# Mutating an antibody Fv against an ACT domain-containing protein

The target is an ACT domain-containing protein from a Clostridiales bacterium.

Target sequence (residues cited without a prefix): MNTILAIKVDGRTSNAVHVQEILTKFGCNIKARVGFHEASADHCAMDGIIILQLFGEEDIAKVMHKELDKLEGVSPKIIEF

Starting Fv (heavy chain H: and light chain L:, each numbered sequentially): VH: EVQLVESGGGLVQPGGSLRLSCAASGFTFSNYKMHWVRQAPGKGLEWVGLIDTKSGTTIYDPKFQDRATISADNSKNTAYLQMNSLRAEDTAVYYCARQHKHRFDYWGQGTLVTVSS VL: DIQMTQSPSSLSASVGDRVTITCRASRDISFYLNWYQQKPGKAPKVLIYYDDVLQEGVPSRFSGSGSGTDYTLTISSLQPEDFATYYCLQIYTTPYTFGQGTKVEIK

The predicted pose of the binder on its target:
Amino acid sequence: MNTILAIKVDGRTSNAVHVQEILTKFGCNIKARVGFHEASADHCAMDGIIILQLFGEEDIAKVMHKELDKLEGVSPKIIEF
Amino acid sequence: EVQLVESGGGLVQPGGSLRLSCAASGFTFSNYKMHWVRQAPGKGLEWVGLIDTKSGTTIYDPKFQDRATISADNSKNTAYLQMNSLRAEDTAVYYCARQHKHRFDYWGQGTLVTVSS
Amino acid sequence: DIQMTQSPSSLSASVGDRVTITCRASRDISFYLNWYQQKPGKAPKVLIYYDDVLQEGVPSRFSGSGSGTDYTLTISSLQPEDFATYYCLQIYTTPYTFGQGTKVEIK
């Protein structure tokens, strides 16, 4: 398994809680999780990026992507090595 | 109602320049990436480049990078494509398109550019 | 750059036929594949994105499938209004690239 799922969260969205709910739902498929916050002179931690290393079948990554992609202000991206 | 309207096409001589406009309405322009796609008569679709209207970041197909400039004026809800050093092969209908997540969900009707001596 | 090879370049079929159009990427594009329909004199219209997600308002006779480098658009029962040219597009990485197109003619 070498699938990375990057998730960009727009700081204006109210959907950050729903991102966390999806990550909890698939918690057994997440091997590693790293969070990054965008910081600027005007705002701090409003935009964020979450990087996940996933376990499991390719279908898990595709399903997670589809669920995250339904959320306004949330942009998932699968990264293959 | 989302609408995109291209303008600025027409006849230009080889070596000339042209600036195309894409006027947008019905959505918050600064929340979307805008793309330019062209289609030569009887040929397929060809991606030219994009602008992220929030950051101002542009990305181009390398074949256009030396002579195309994409810009946006968020106060006018308008994206622009400036093409320089035009050649006969640049004759095409030029479309603008809005990117919604992983697709181009709305397109304008296109503006024809004809490069002919 | 990722090359998108689409086949066939054209086809003719009867109303009611199942039609398949294939698109092959030169590299793995991880489901970042769209299908567009274009009728003569009109702008393209998205049918399917992310391999198999149907755009709102698109009839369910259109479906997508695939993975990795190989993707397929299927029209399960061709209708007269489906006469058009179909394009795949990869949006995995820039420059975004279209397939060459498939013209579908109805007998």

All structures and binding outcomes here come from computational prediction, and none is an experimental measurement.

## The light-chain loops and the target helix

The starting Fv is the template for round 1. What follows from H:K54→R + L:Y50→I + L:Y92→N? H:K54 forms a salt bridge with D10 near R12, L:Y50 rests against K62, H65 and K66 on the target helix, and the L:Y92 backbone hydrogen-bonds to K77.

Predicted affinity is lower, and the complex cannot be modelled reliably. Isoleucine may cover the helix less well than a flat ring, but the mutations cannot be judged separately.

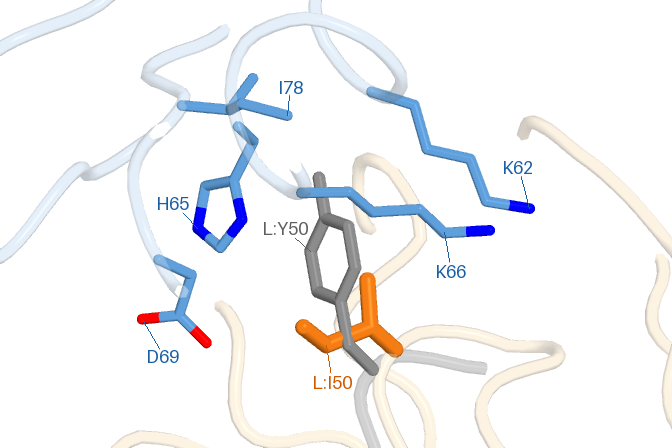
L:Y50→I beside K62, H65 and K66, with the old side chain gray, the new one orange and target residues blue. Throughout, dashed lines are the polar contacts of just the one model drawn; a bond that most other predictions lack is treated as absent in the text.

How does L:F31→Y + L:Y32→W fare in round 2? L:F31 lies against E58 and K62. L:Y32 contacts H65 and K77 and hydrogen-bonds to H65 and the I78 backbone.

This variant is expected to be a much weaker binder, with no dependable pose. Tryptophan is bulkier and lacks tyrosine's hydroxyl, so it plausibly cannot reproduce those hydrogen bonds.

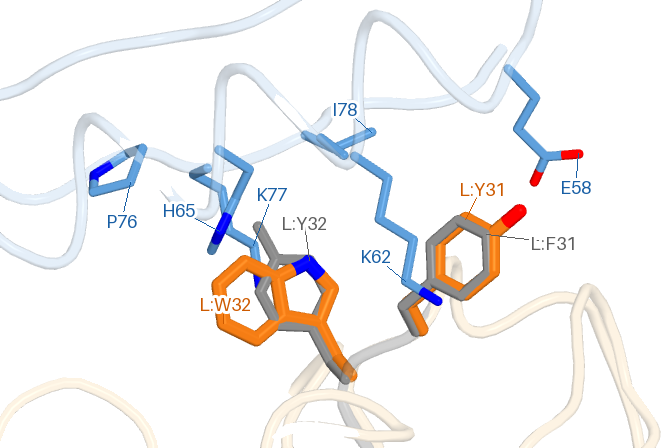
L:F31→Y + L:Y32→W, overlaid on the template's pose near E58, K62, H65 and I78.

Round 3 brings L:S30→K + L:F31→H + L:D52→Y. L:S30 grazes I78 and E80, L:F31 meets E58 and K62, and L:D52 pairs with the charges of K62 and K66. What happens to binding?

Predicted affinity is far lower, and the Fv's placement is uncertain. One likely cost is the loss of an acid facing the helix lysines.

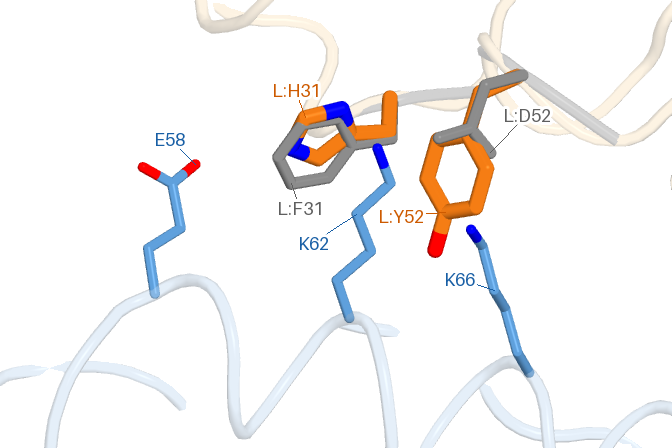
L:F31→H + L:D52→Y, overlaid on the template's pose beside E58, K62 and K66.

What does L:Y50→F + L:V53→S + L:T93→S do in round 4? L:Y50 covers K62, H65 and K66, L:V53 leans on K66, and L:T93 has no consistent target contact.

The result is expected to be a stronger binder and becomes the template. L:F50 keeps the helix contacts, L:S53 only brushes K66, and L:S93 stays clear, while L:D28 now sits near the similarly charged E80. Phenylalanine may suit the lysines' hydrocarbon stems without having a hydroxyl to accommodate, though the gain belongs to the whole set.

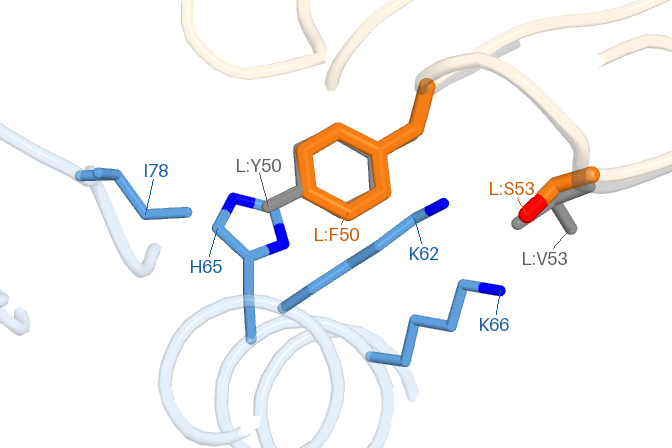
L:Y50→F + L:V53→S next to K62, H65 and K66.

Round 5 tries L:Y32→F + L:D51→S. In this template, L:Y32 both contacts and hydrogen-bonds to H65 and I78, and L:D51 lies against K62 in a salt bridge. Where does that leave the design?

It is expected to be a far weaker binder, and no trustworthy pose emerges. A hydroxyl and a negative charge disappear together, and either could matter.

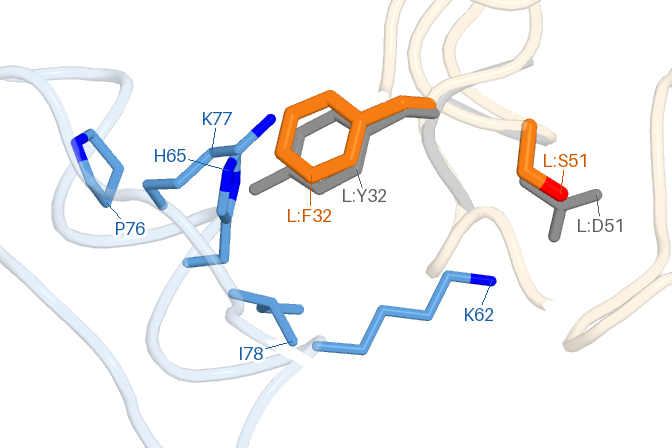
L:Y32→F + L:D51→S, superposed on the template's pose by K62, H65 and I78.

## Around H65 and D69

What comes of H:H102→N + L:Y32→F + L:F50→Y in round 6? All three original residues touch H65. H:H102 also hydrogen-bonds to D69, L:Y32 bonds to H65 and I78, and L:F50 spans K62 and K66.

Predicted affinity is much lower, with the binding geometry unresolved. Tyrosine at L:50 was compatible with a defined pose in the starting Fv, so suspicion falls more on the other mutations.

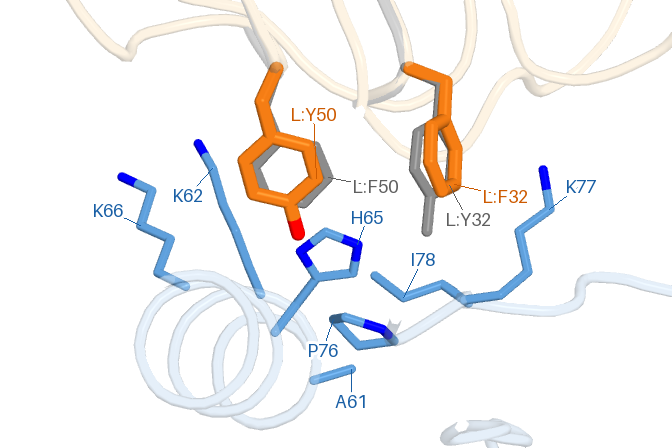
L:Y32→F + L:F50→Y, set on the template's pose around K62, H65, K66 and I78.

Round 7 makes H:K101→T + L:D28→R. H:K101 rests on D69, forms a salt bridge with it, and hydrogen-bonds to the backbones of D69, L71 and V74. L:D28 sits near E80. How does the pair compare?

Predicted affinity is about the same, so the template stays. H:T101 merely skims D69, but L:R28 forms salt bridges with E58 and E80, and L:S30 gains a hydrogen bond to E80. Gains on one side of the interface may offset losses on the other.

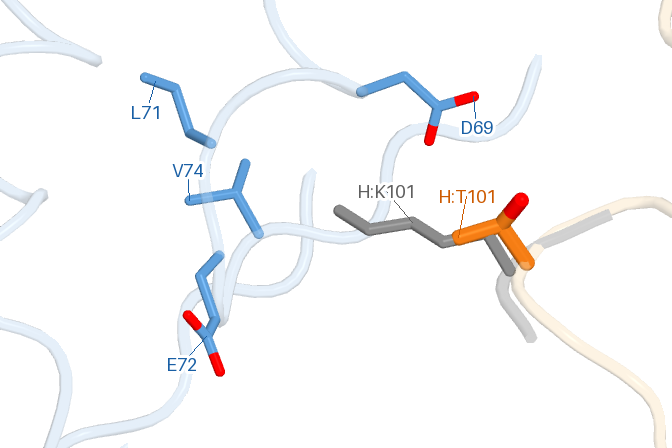
H:K101→T near D69, L71 and V74.

## The strand at K77 and I78, and the neighboring helix

What is the effect of L:Y32→L + L:D51→T + L:Y92→R in round 8? L:Y32 bonds to H65 and I78, L:D51 pairs with K62, and L:Y92 holds K77 through its backbone.

A much weaker binder is expected, and its pose is unclear. Leucine offers neither ring nor hydroxyl, threonine has no charge for K62, and arginine may be repelled by K77.

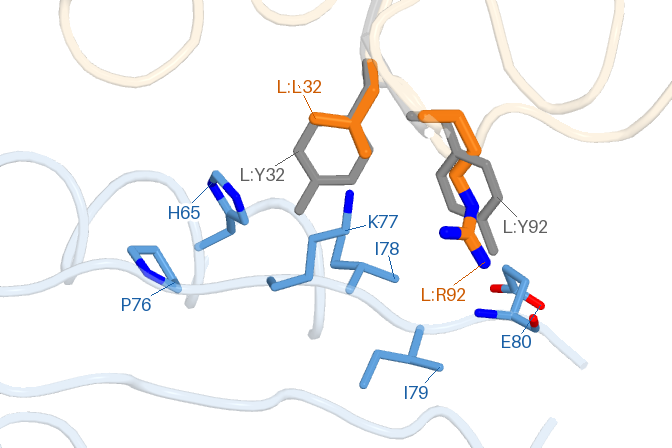
L:Y32→L + L:Y92→R, overlaid on the template's pose by H65, K77 and I78.

Round 9 combines L:Y32→F + L:F50→Y + L:S53→V. L:Y32 links H65 with I78, L:F50 covers K62, H65 and K66, and L:S53 brushes K66. What should be expected?

Predicted affinity is far lower, without a reliable model of the complex. This variant differs from the starting Fv, which has a defined pose, only by L:Y32→F and the peripheral L:T93→S. That points strongly to the importance of the L:Y32 hydroxyl.

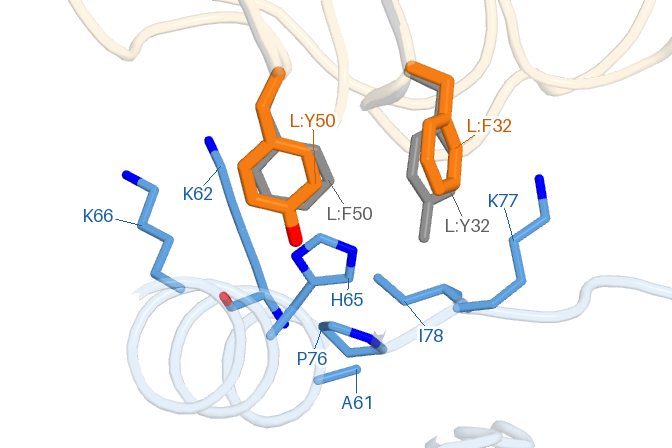
L:Y32→F + L:F50→Y, superposed on the template's pose near H65, K66 and I78.

How does round 10's L:F50→L + L:D52→K turn out? L:F50 lies across K62, H65 and K66, and L:D52 forms salt bridges with K62 and K66.

The variant is expected to be a much weaker binder and cannot be placed with confidence. Putting a lysine opposite the target's lysines probably turns attraction into repulsion, and the ring is lost as well.

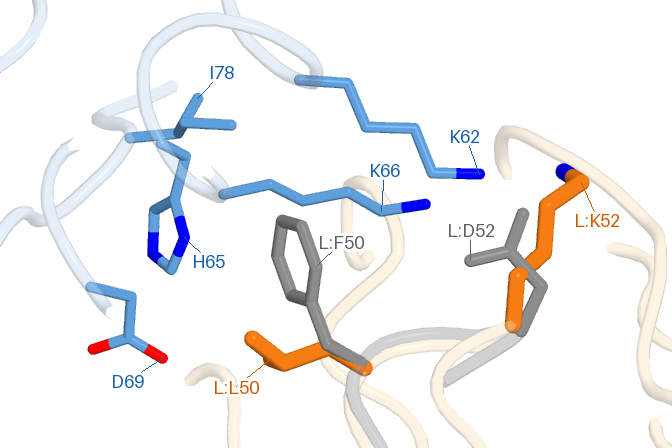
L:F50→L + L:D52→K, set on the template's pose facing K62, H65 and K66.

In round 11 the mutations are L:S30→D + L:Y32→F + L:Y92→E. L:S30 rests on I78, L:Y32 bonds to H65 and I78, and the L:Y92 backbone bonds to K77. What results?

Predicted affinity is much lower, and the pose is again undetermined. The missing hydroxyl could be explanation enough, although new acids near E80 may add to the cost.

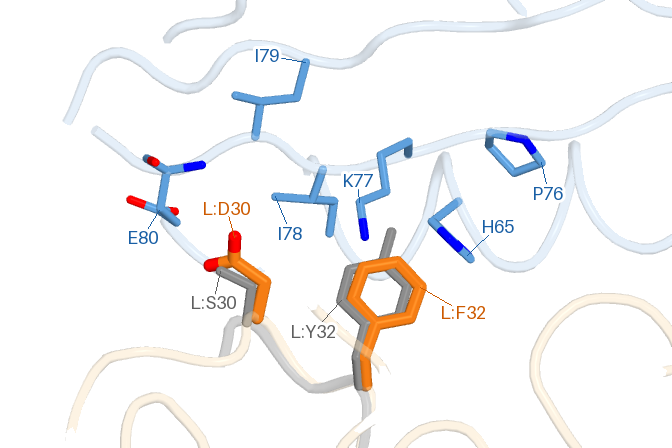
L:S30→D + L:Y32→F, overlaid on the template's pose near H65, I78 and E80.

What about L:I91→V + L:Y92→N in round 12? L:I91 makes no lasting contact with the target, and L:Y92 hydrogen-bonds to K77 through its backbone.

Predicted affinity is higher, and this design takes over as the template. L:N92 keeps the backbone bond, which evidently needs no ring, L:V91 remains out of contact, and H:H102 loses its hydrogen bond to D69. These contacts do not explain the gain. They do suggest that L:Y92→N was not the problem in round 1.

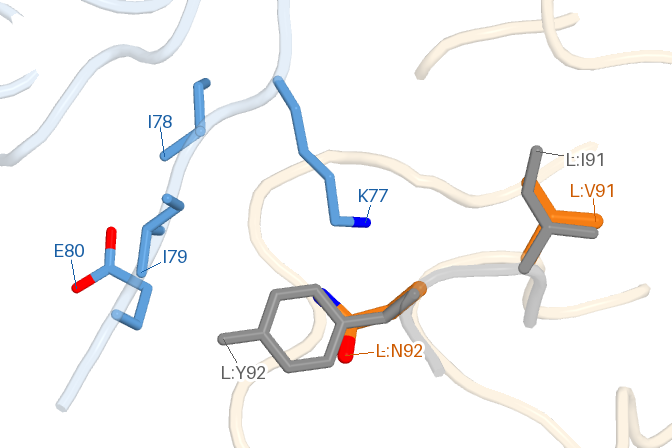
L:I91→V + L:Y92→N alongside K77, I78, I79 and E80.

## The helix face and its edges

Round 13 introduces H:H102→R + L:S30→A + L:F50→W. H:H102 now touches only H65, L:S30 rests on I78, and L:F50 contacts K62, H65, K66 and I78. How does the design respond?

It is expected to be a far weaker binder. L:A30 and L:W50 keep their predecessors' partners, but H:R102 leaves H65 and sits near the positive K77, and L:D51 no longer lies snugly against K62. Charge repulsion and crowding by the larger ring are both plausible causes.

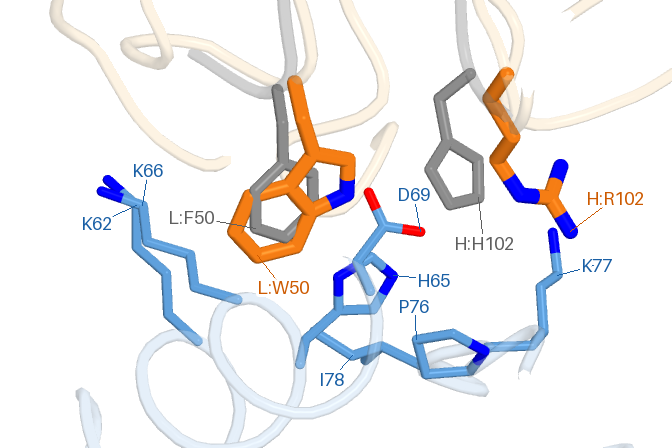
H:H102→R + L:F50→W among K62, H65, K66 and K77.

What does L:F50→E + L:N92→D yield in round 14? L:F50 covers K62, H65, K66 and I78, while L:N92 has the backbone bond to K77.

Predicted affinity is lower. L:E50 gains a salt bridge and a backbone hydrogen bond with K66, but lies near the negative D69. L:D92 keeps its bond, L:F31 picks up H65 and I78, L:S53 bonds to K66, and H:K54 is no longer close to R12. The new contacts apparently fail to repay the loss of the ring.

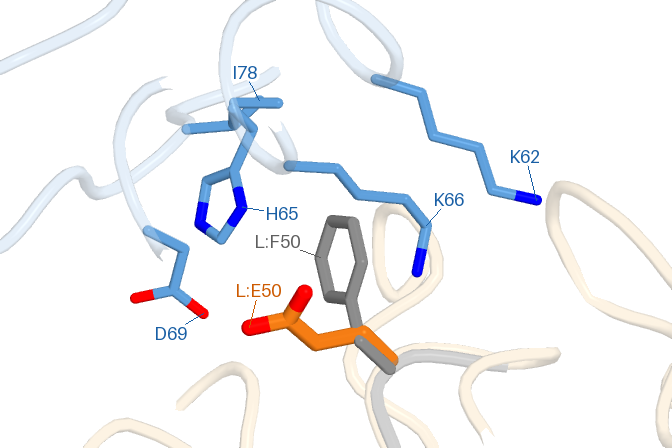
L:F50→E beside K62, H65, K66 and D69.

Round 15 applies L:F50→Y + L:S53→W. L:F50 spans the helix and reaches I78, and L:S53 has only glancing contact with K66. What is the outcome?

A much weaker binder is expected, with no well-defined pose. Since the starting Fv accommodates L:Y50, crowding of the helix by tryptophan is the likelier cause, though it is not tested alone.

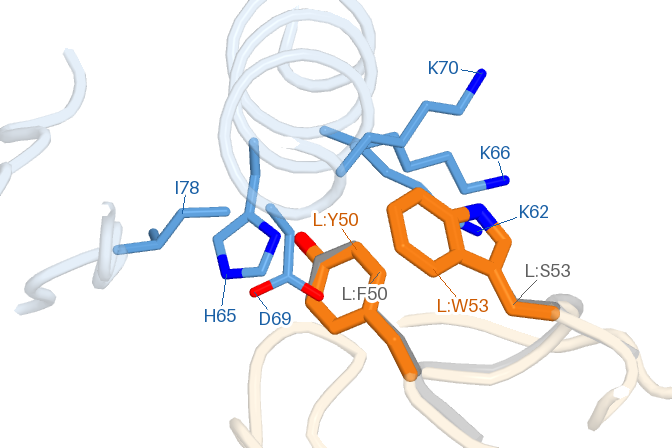
L:F50→Y + L:S53→W near K62, H65, K66 and K70.

Where does L:F50→D + L:D52→E lead in round 16? L:F50 touches K62, H65, K66 and I78, and L:D52 pairs with K62 and K66.

Predicted affinity is far lower. L:E52 keeps the salt bridges and lies against K62, whereas L:D50 gives up the ring's contacts and sits near D69. L:F31 reaches H65 and I78, and H:H102 loses H65. As in round 14, an acid seems a poor substitute for the ring, even among lysines.

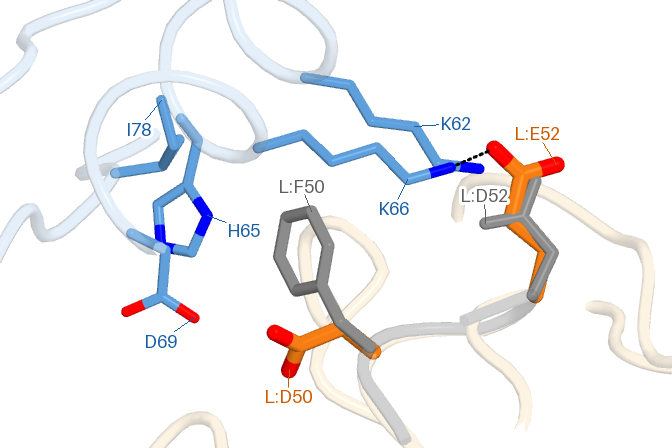
L:F50→D + L:D52→E facing K62, K66 and D69.

Round 17 pairs L:S30→A + L:F50→L. L:S30 contacts I78, and L:F50 lies over K62, H65, K66 and I78. How does this compare with the template?

The variant is expected to be a weaker binder. L:A30 touches I78 and E80, while L:L50 has just a backbone hydrogen bond with K66. Again L:F31 takes up H65 and I78, and L:S53 bonds to K66. Hydrophobicity alone seems insufficient at L:50, where a flat ring probably fits better.

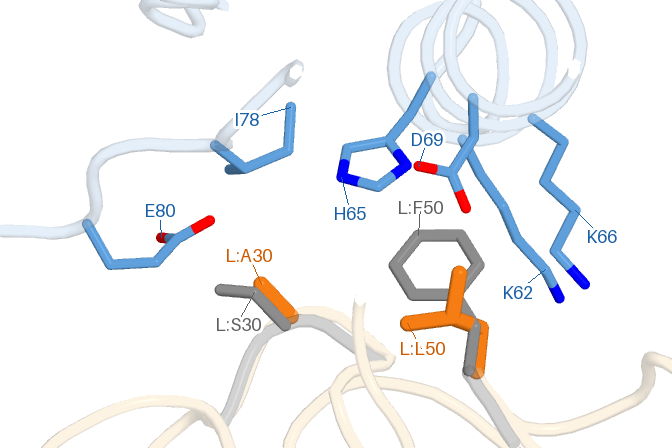
L:S30→A + L:F50→L with H65, K66, I78 and E80.

What does H:H102→T + L:D28→G bring in round 18? H:H102 rests against H65, and L:D28 lies close to the negative E80.

This design is expected to be a stronger binder and becomes the template. H:T102 only grazes H65 and D69, and L:G28 has no persistent target contact. Relief of repulsion with E80 is a reasonable explanation, consistent with round 7, although the smaller residue at H:102 may contribute.

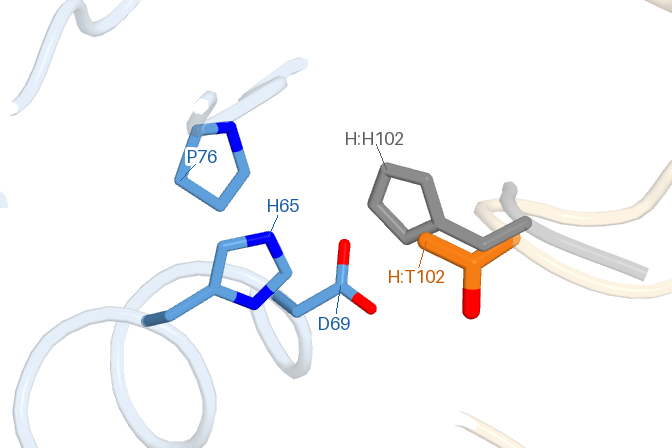
H:H102→T next to H65, D69 and P76.

## What the target wants from a binder

The best design overall comes from round 18 and carries H:H102→T + L:D28→G + L:Y50→F + L:V53→S + L:I91→V + L:Y92→N + L:T93→S. Its predicted affinity is far higher than that of the starting Fv, and its interface is modelled with confidence.

Final Fv: VH: EVQLVESGGGLVQPGGSLRLSCAASGFTFSNYKMHWVRQAPGKGLEWVGLIDTKSGTTIYDPKFQDRATISADNSKNTAYLQMNSLRAEDTAVYYCARQHKTRFDYWGQGTLVTVSS VL: DIQMTQSPSSLSASVGDRVTITCRASRGISFYLNWYQQKPGKAPKVLIYFDDSLQEGVPSRFSGSGSGTDYTLTISSLQPEDFATYYCLQVNSTPYTFGQGTKVEIK

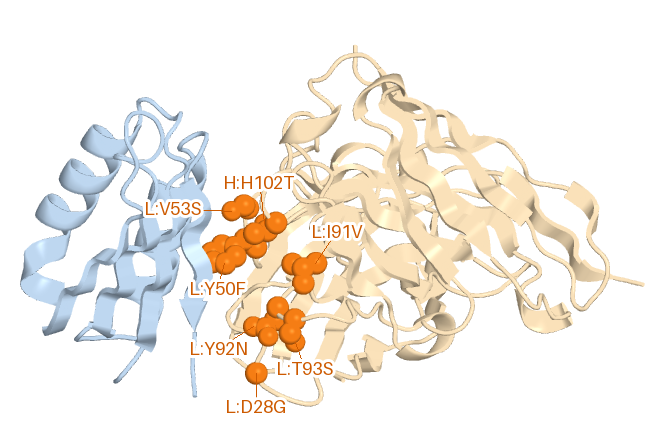
The final complex, with the target pale blue, the Fv pale orange and side chains that differ from the start as orange spheres.

The predictions favor an aromatic core over H65 and I78. L:32 calls for tyrosine, which hydrogen-bonds to H65 and the I78 backbone; every variant replacing it has much lower predicted affinity. L:50 does best with phenylalanine across K62, H65, K66 and I78, with L:F31 alongside on K62.

Around that core, they favor complementary charges: aspartates at L:51 and L:52 for the helix lysines, H:K54 for D10, and H:K101 for D69 and the nearby backbone. L:S30 contacts I78 and hydrogen-bonds to E80, and L:92 holds K77 through its backbone, so asparagine suffices. Small, uncharged residues appear to suit L:28, L:53 and H:102.

The predictions disfavor aliphatic or acidic residues at L:50, tryptophan at L:32, L:50 or L:53, and removal of the acids facing K62 and K66. They also argue against positive charge near the target's lysines and negative charge near D69 or E80. Since every round combines mutations, these preferences are inferred from patterns across variants.